# Editing a nanobody against a Ruminococcus conserved domain protein

The target is a conserved domain protein from Ruminococcus, or possibly one domain of it.

Target sequence: MDKAAELYKTLIDELVKISEHSVGADNVRKGRVPAADSEKINRVLAKLSSADREVLAAFVAEEYVSGIFDVLDLLEWYTCCRDMKISVDGEILPTGKFEGMQNDFIGRRGGWKFPDDRPKKQLII

Starting nanobody, numbered sequentially rather than by an antibody scheme: QLQLVESGGGLVQAGGSMRLSCAASRNVILRSEGWHRQAPGKQRELVAKIFGNLELDADSVKGRFTISRDNTKNTVYLQMNSLKVEDTAVYYCAATDSSLFERYWGQGTQVTVSS

Backbone model:
């Protein structure tokens, strides 16, 4: 097993785990942001039904995922085009080996399996 | 089905300018919009890309190409200045759907720079 590839896959799956819980979405769902200077948003949340807050919380959670995607998208540009390296424990991560960090992240969120972990198939790029 | 449609390619003299357009067939929000090119016998290479509101060009075209977006027209542009013979290639636009995160490619448009 390629150690650097396994470290990379672990990192991607840890990002997926982070992406599954947005504190902002949780607060919207609860109907209250417990921070100083949150009076305006809390006034808005107080006007919403719990069903509407659930819809809004889902939207906020999607924006959280999109933010992670956008950061990975830019980092992939640097690894691809500016020779940036990411290393873990002395191993340089093969960030370009699969679909790119941003796409590997999204794919793994949806249950996509890395190509070297599944039977070969036609890939849609 | 979302389609990206490129236009604006053609023949231009070295030192000249050209503007490519890439229009989306539906009114959708896209991300990770970029322009790639492929010269004969070479691999496709990224030349410019949008990251949210940040636009970057590749070192191979440093300072000569500018990518931009007009969301009211669902169109991405590539302004190419100070063109060189080595910029001759088929240019492709690409973007990612914000809902499904699916990657889409245009059909390509030929740019030919004559000396």
């Amino acid at each position: 097993m390629d150690k650097a590839a396994e470290l990379y896959k672990t990192l991607i799956d840890e990002l997926v785990k982070i992406s599954e819980h947005s504190v902002g979405a949780d607060n919207v769902r609860k109907g209250r942001v417990p921070a100083a200077d949150s009076e305006k948003i809390n006034r808005v949340l107080a006007k919403l039904s719990s069903a509407d807050r659930e819809v809004l919380a889902a939207f906020v959670a999607e924006e959280y995922v999109s933010g992670i995607f956008d950061v990975l998208d830019l980092l992939e540009w640097y690894t691809c085009c500016r020779d940036m390296k990411i290393s873990v424990d002395g191993e340089i991560l093969p960030t370009g080996k699969f679909e790119g960090m941003q796409n590997d992240f999204i794919g793994r969120r949806g249950g996509w399996k890395f190509p070297d972990d599944r039977p070969k198939k036609q890939l849609i790029i | 089905q979302l389609q990206l449609v490129e236009s604006g390619g053609g023949l231009v003299q070295a030192g000249g300018s050209m503007r490519l357009s890439c229009a989306a067939s539906r009114n959708v929000i896209l991300r990770s919009e970029g322009w790639h090119r492929q010269a004969p016998g070479k691999q496709r290479e990224l030349v410019a890309k949008i990251f949210g509101n940040l636009e970057l060009d590749a070192d191979s075209v440093k300072g000569r190409f500018t990518i931009s977006r007009d969301n009211t027209k669902n169109t991405v542009y590539l302004q190419m200045n100070s063109l060189k013979v080595e910029d001759t290639a088929v240019y492709y636009c690409a973007a990612t759907d914000s809902s499904l995160f699916e990657r889409y490619w245009g059909q390509g448009t030929q740019v030919t720079v004559s000396s």

Every structure and outcome here is a computed prediction, with no experimental measurement behind it.

1. How would you describe the impact of R31Y on binding? Negative, the prediction says. R31, in the binder's CDR1 loop, rests against the target's F69 and forms a salt bridge with its D70. Tyrosine has no positive charge to offer D70, and the design finds no reliable binding position. The starting design remains the running best.

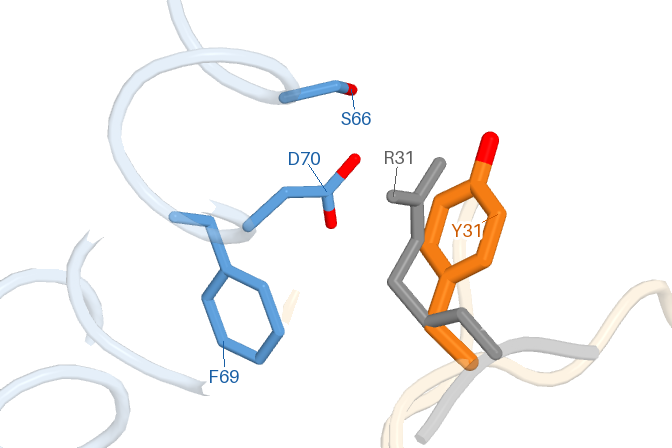
R31Y near target S66, F69 and D70, with the old side chain in gray, the new one in orange and target residues in blue. The close-ups each come from a single predicted structure, whose polar contacts are dashed; only those that persist from model to model count as bonds in the text.

2. Does F51R compromise recognition of the target? Yes, predicted recognition suffers. F51, in CDR2, lies against the target's D73, L74 and W77. With arginine the nanobody cannot be placed with confidence, perhaps because a long, charged side chain suits this largely hydrophobic patch poorly. F51 stays.

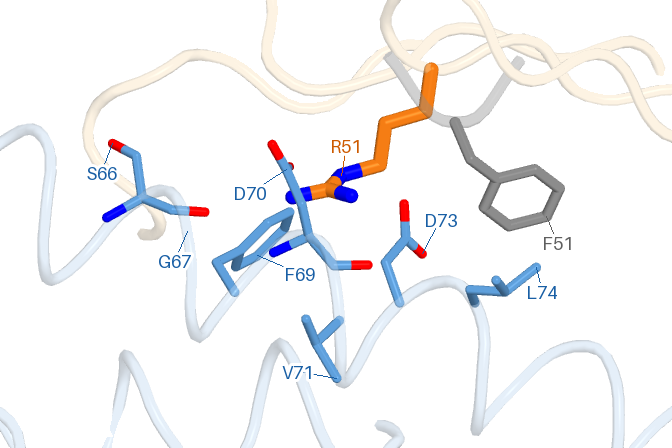
F51R laid onto the earlier design's pose, with target residues including F69, D70, D73 and L74.

3. Is binding worse or better with E33M/F51L/N53D? Neither; it is predicted to be about the same, so the edits are dropped. Leucine keeps the contacts with target D73 and L74 but not W77, while positions 33 in CDR1 and 53 in CDR2 make no lasting contact before or after. Binder S32 loses its hydrogen bond to target D73, and binder K62 comes near the like-charged target R82.

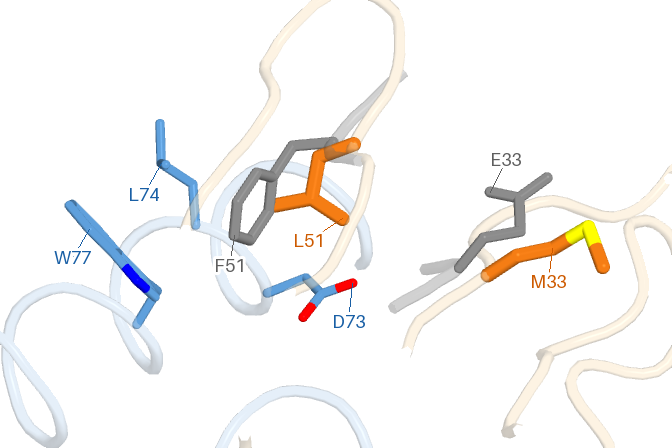
F51L and E33M, with target D73, L74 and W77.

4. Is D57L bad news for binding? No, the prediction is neutral. This CDR2 position only grazes target W77, whether it holds aspartate or leucine, so the added hydrophobic surface finds little to cover. Binder F51 loses contact with W77, and the running best is unchanged.

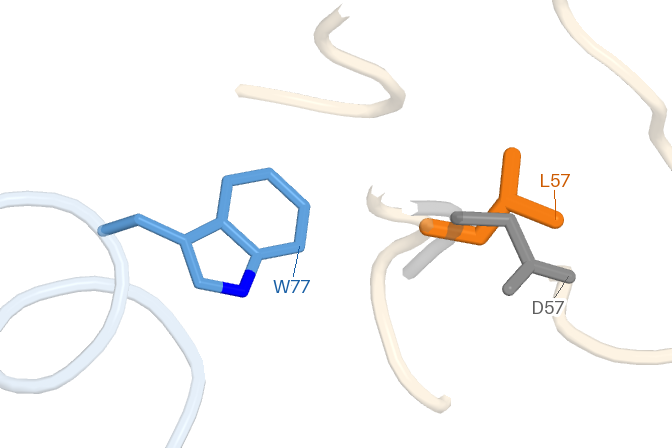
D57L beside target W77.

5. What is the expected affinity change for E33M alone? A decrease. Neither glutamate nor methionine holds a contact with the target, so the effect may be indirect. Binder R31 gains a contact with target S66, while binder F51 loses target W77. That loss was tolerated with D57L, so it is a weak explanation. E33 stays.

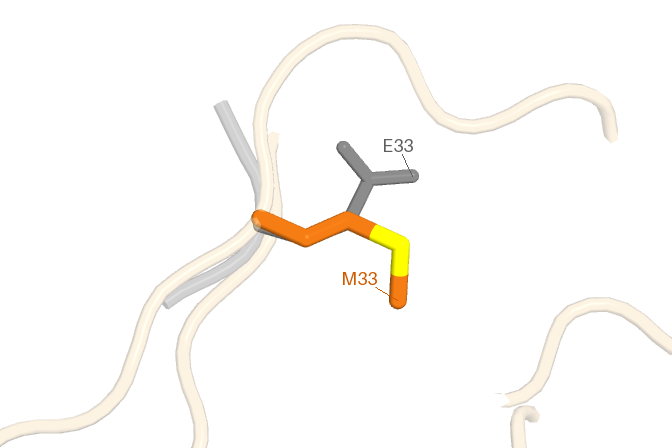
E33M, with no target residue close enough to draw.

6. How would you describe the impact of I29D on binding? Positive, by prediction. This CDR1 position has no stable contact with the target in either form, so the contacts do not explain the gain. Aspartate may simply suit that part of the loop better than a hydrophobic side chain. The design with I29D becomes the running best.

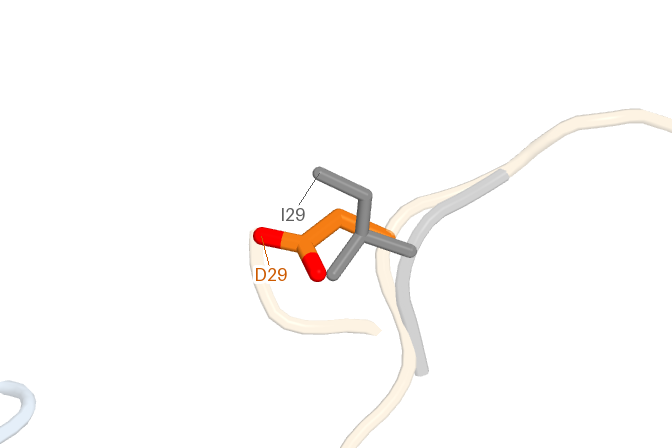
I29D, with no target residue near enough to show.

7. Does F51N compromise recognition of the target? Yes, modelled binding weakens. Asparagine trades the ring's packing against target D73, L74 and W77 for hydrogen bonds to D70 and D73, and binder T96 picks up target F69. Polar groups must shed water to pair, so the new bonds probably fail to repay the lost hydrophobic contact. The edit is discarded.

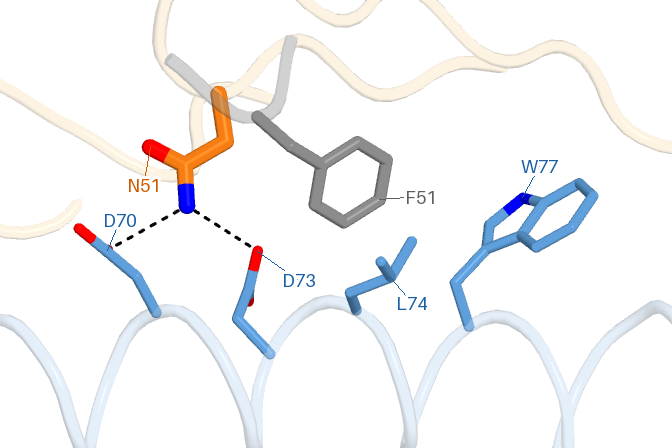
F51N among target D70, D73, L74 and W77.

8. Is binding worse or better with D57R? Worse, as computed. Like aspartate, arginine only brushes target W77. Binder T96 gains target F69, but binder F51 and L54 lose their contacts with target W77 and L74, respectively. The long, positive side chain may unsettle the neighboring CDR2 packing, and it is not kept.

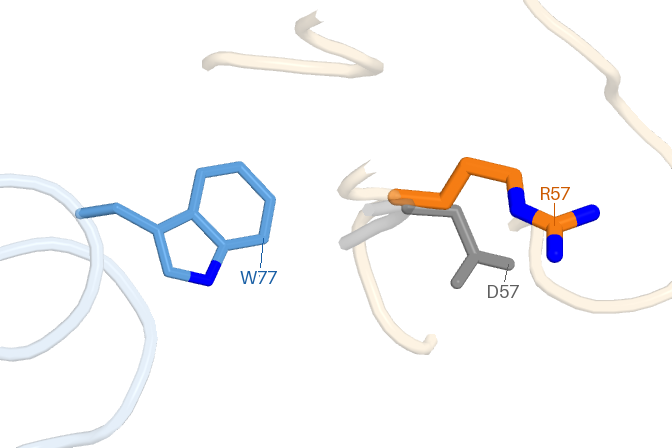
D57R beside target W77.

9. Is R31Y bad news for binding now that I29D is in place? Yes, predicted binding suffers badly. In the running best, R31 hydrogen-bonds to target S66 as well as touching F69 and pairing with D70. Tyrosine again leaves no convincing bound arrangement, so I29D does not make the arginine dispensable.

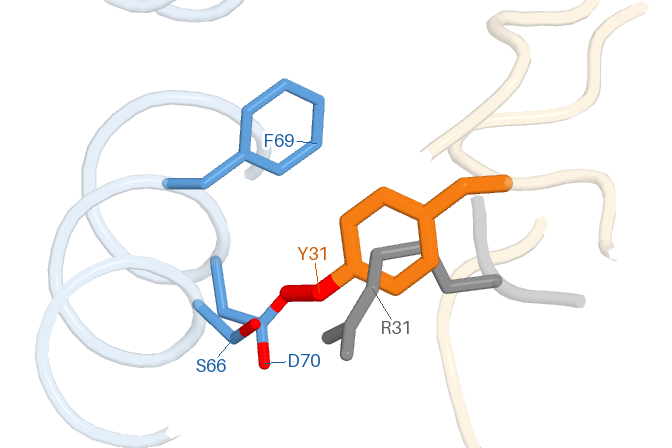
R31Y with target S66, F69 and D70.

10. What is the expected affinity change for R103E? A large decrease. Binder R103, in CDR3, makes no consistent contact, and glutamate scarcely reaches the target's N103. Binder T96 gains target F69, and binder F51 loses target W77. These shifts hardly account for such a drop, though the charge reversal may be unwelcome against an acidic target surface. R103 stays.

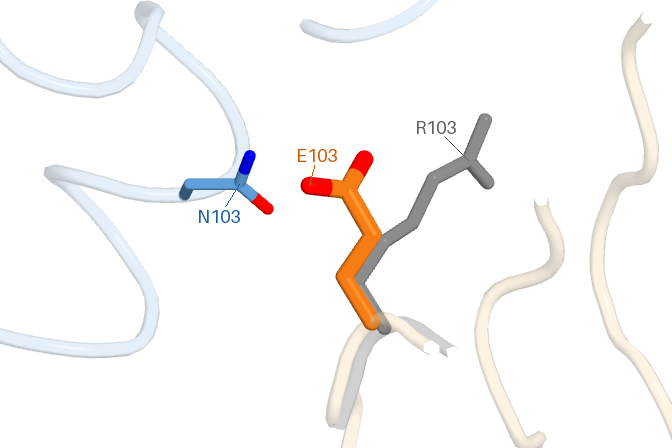
Binder edit R103E beside target N103.

11. How would you describe the impact of S32V/F51M/F101I on binding? Strongly negative, in the prediction. Beforehand, S32 in CDR1 hydrogen-bonds to target D73, binder F51 covers target D73, L74 and W77, and F101 in CDR3 sits against target S66, F69 and I106. Afterward, no dependable placement emerges. Valine lacks the hydroxyl and both rings are gone, but no single edit can be blamed. All three are dropped.

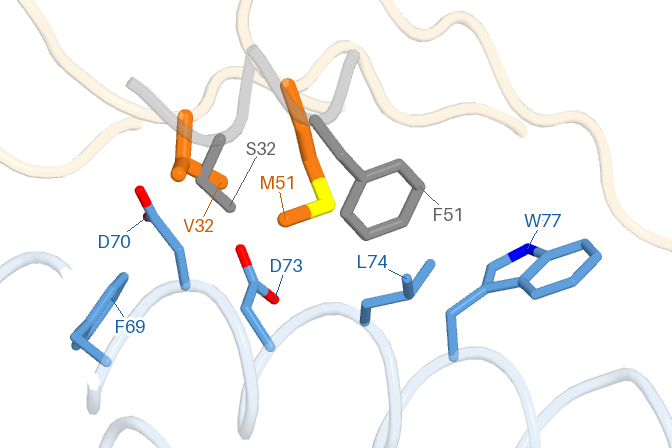
F51M and S32V, with target F69, D70, D73, L74 and W77.

12. Does F51Y compromise recognition of the target? Yes, and the predicted loss is large. Tyrosine still meets target D73 and L74 but loses W77. The design carrying leucine here lost that contact without a net penalty, so a likelier cause is an added hydroxyl that is awkward to bury. The running best keeps F51.

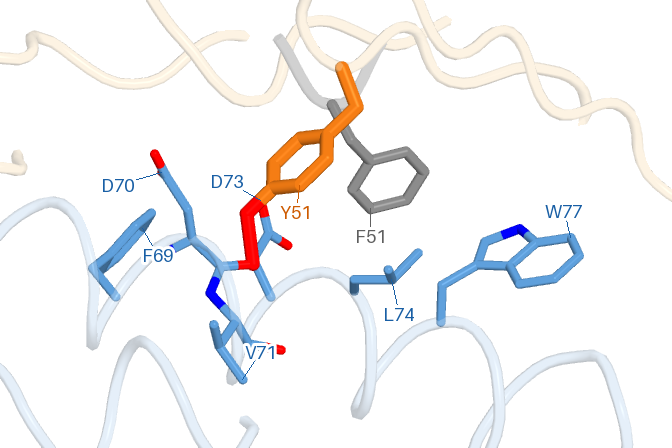
F51Y with target residues including D70, D73, L74 and W77.

13. Is binding worse or better with R31L? Far worse, as modelled. Leucine could in principle lie against target F69, but it can neither hydrogen-bond to S66 nor pair with D70 as arginine does. The design has no well-defined position on the target and is set aside.

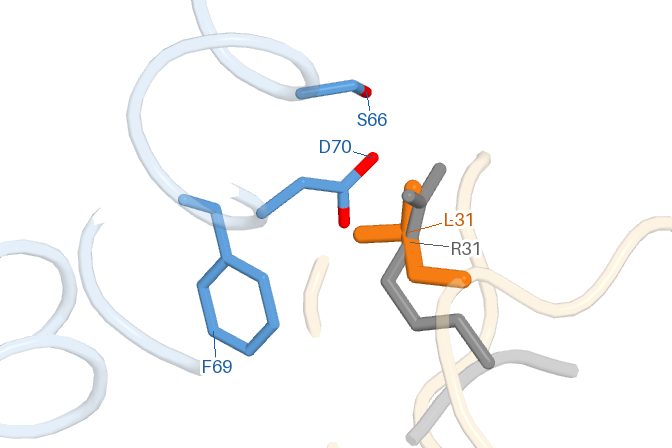
R31L near target S66, F69 and D70.

14. Is L100T bad news for binding? No, good news: predicted binding rises. Neither side chain at this CDR3 position steadily touches the target, leaving the gain unexplained by contacts. As with I29D, a hydrophobic residue outside the contact surface becomes polar, which may favor the loop's bound shape. L100T joins I29D in the running best.

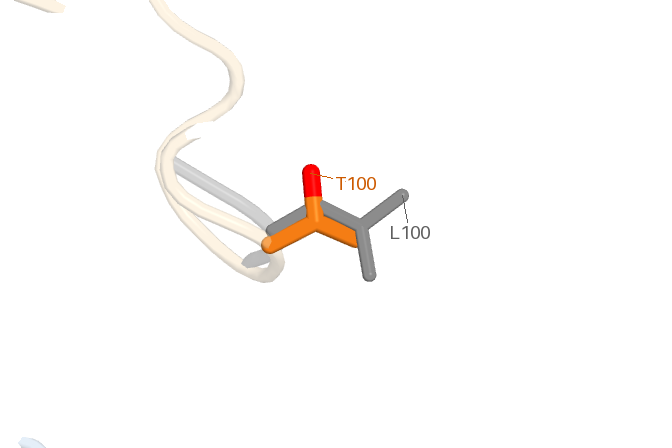
L100T, with no target residue close enough to draw.

15. What is the expected affinity change for F51I/D57I/F101Y? An increase. I51 gives up target W77, keeps D73 and L74, and adds D70. Position 57 still only skims W77, and Y101 covers target S66, F69 and I106 as phenylalanine did. Binder L56 gains target L74, while binder R31 loses its hydrogen bond to S66. The credit cannot be divided from this design, and all three edits enter the running best.

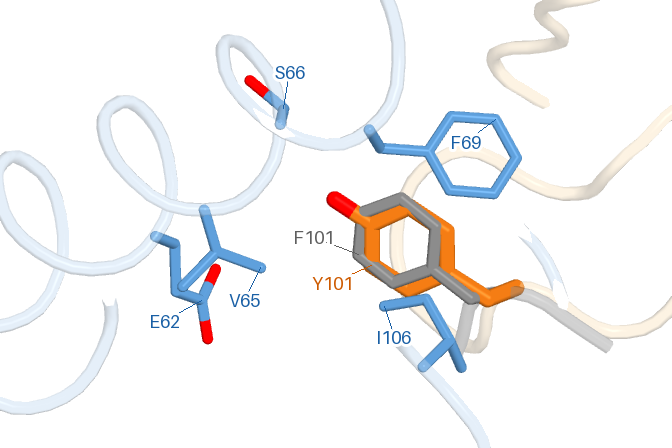
F101Y with target E62, V65, S66, F69 and I106.

16. How would you describe the impact of R31W on binding? Negative, according to the prediction. Tryptophan lies against target S66 and F69 but forfeits the salt bridge to D70. Binder S32 and T96 gain F69, and binder Y101 exchanges its S66 contact for a hydrogen bond to target E62. Binder L54 loses target L74, and binder D59 loses its salt bridge to target R82. The new contacts apparently cannot cover these losses, so R31 stays.

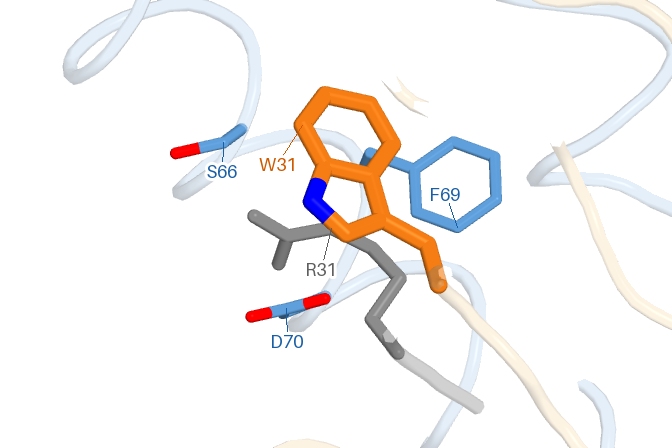
R31W near target S66, F69 and D70.

17. Does I51N compromise recognition of the target? Yes, computed binding falls. Isoleucine's packing against target D70, D73 and L74 gives way to hydrogen bonds with D73 and the backbone of D70. The salt bridge from binder D59 to target R82 also disappears. As with F51N, nonpolar contact seems worth more here than hydrogen bonds, and I51 is retained.

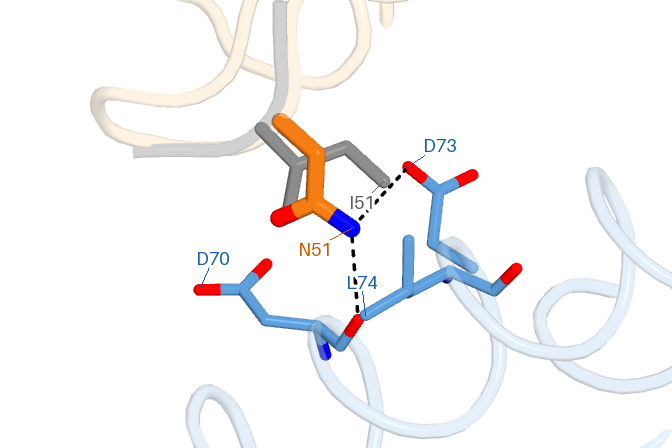
I51N with target D70, D73 and L74.

18. Is binding worse or better with R31H? Worse, by prediction. Histidine keeps the contact with target F69 but offers D70 a hydrogen bond in place of a salt bridge. Binder R103 gains target N103, and binder Y101 loses target S66. Histidine is mostly uncharged at neutral pH, which again suggests that arginine's charge matters. The edit is dropped.

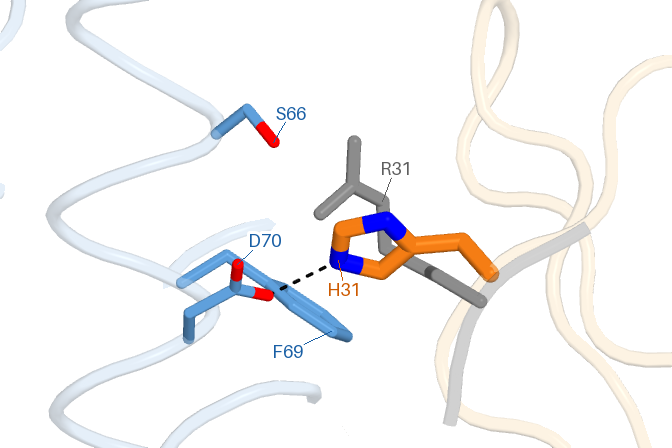
R31H near target S66, F69 and D70.

19. Is Y101F bad news for binding? No, predicted binding is about level. Phenylalanine keeps target S66, F69 and I106 and adds V65, while binder R31 regains its hydrogen bond to S66. The hydroxyl looks dispensable, suggesting that the gain from F51I/D57I/F101Y owes more to one or both isoleucines. The running best keeps Y101.

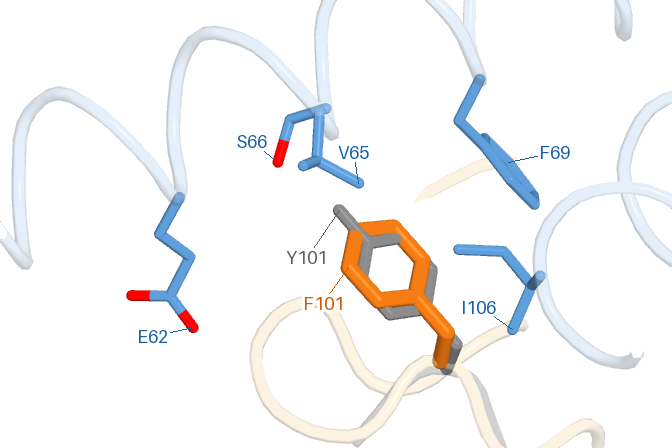
Y101F with target E62, V65, S66, F69 and I106.

The best design overall carries I29D/F51I/D57I/L100T/F101Y. It is predicted to bind far better than the start, and its interface is modelled with confidence.

Final sequence: QLQLVESGGGLVQAGGSMRLSCAASRNVDLRSEGWHRQAPGKQRELVAKIIGNLELIADSVKGRFTISRDNTKNTVYLQMNSLKVEDTAVYYCAATDSSTYERYWGQGTQVTVSS

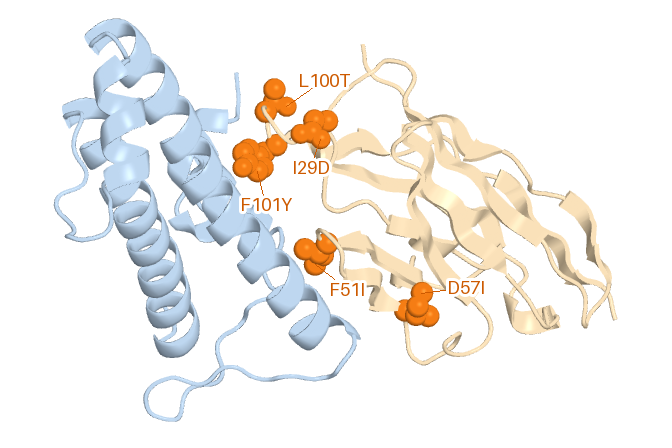
The final complex, with the target in pale blue, the binder in pale orange and side chains that differ from the start as orange spheres.

So what does this target want from a binder? The predictions favor positive charges facing its two central aspartates, with binder R31 paired to target D70 and binder K49 to target D73, which also accepts a hydrogen bond from binder S32. Arginine at 31 has the strongest support, since tyrosine, leucine, tryptophan and histidine all fare worse.

They also favor hydrophobic cover nearby. Binder position 51 suits a nonpolar side chain against target L74, with isoleucine in the best design, and either phenylalanine or tyrosine serves at binder 101 against target F69 and I106. Binder L46, L54 and L56 together cover target L74, W77 and C81, and framework D59 pairs with target R82, though these positions, like K49, are never edited.

Outside the contact surface, the predictions favor aspartate at binder 29 and threonine at 100. They argue against arginine, asparagine or tyrosine at 51, arginine at 57, E33M on its own, and reversing the charge of binder R103.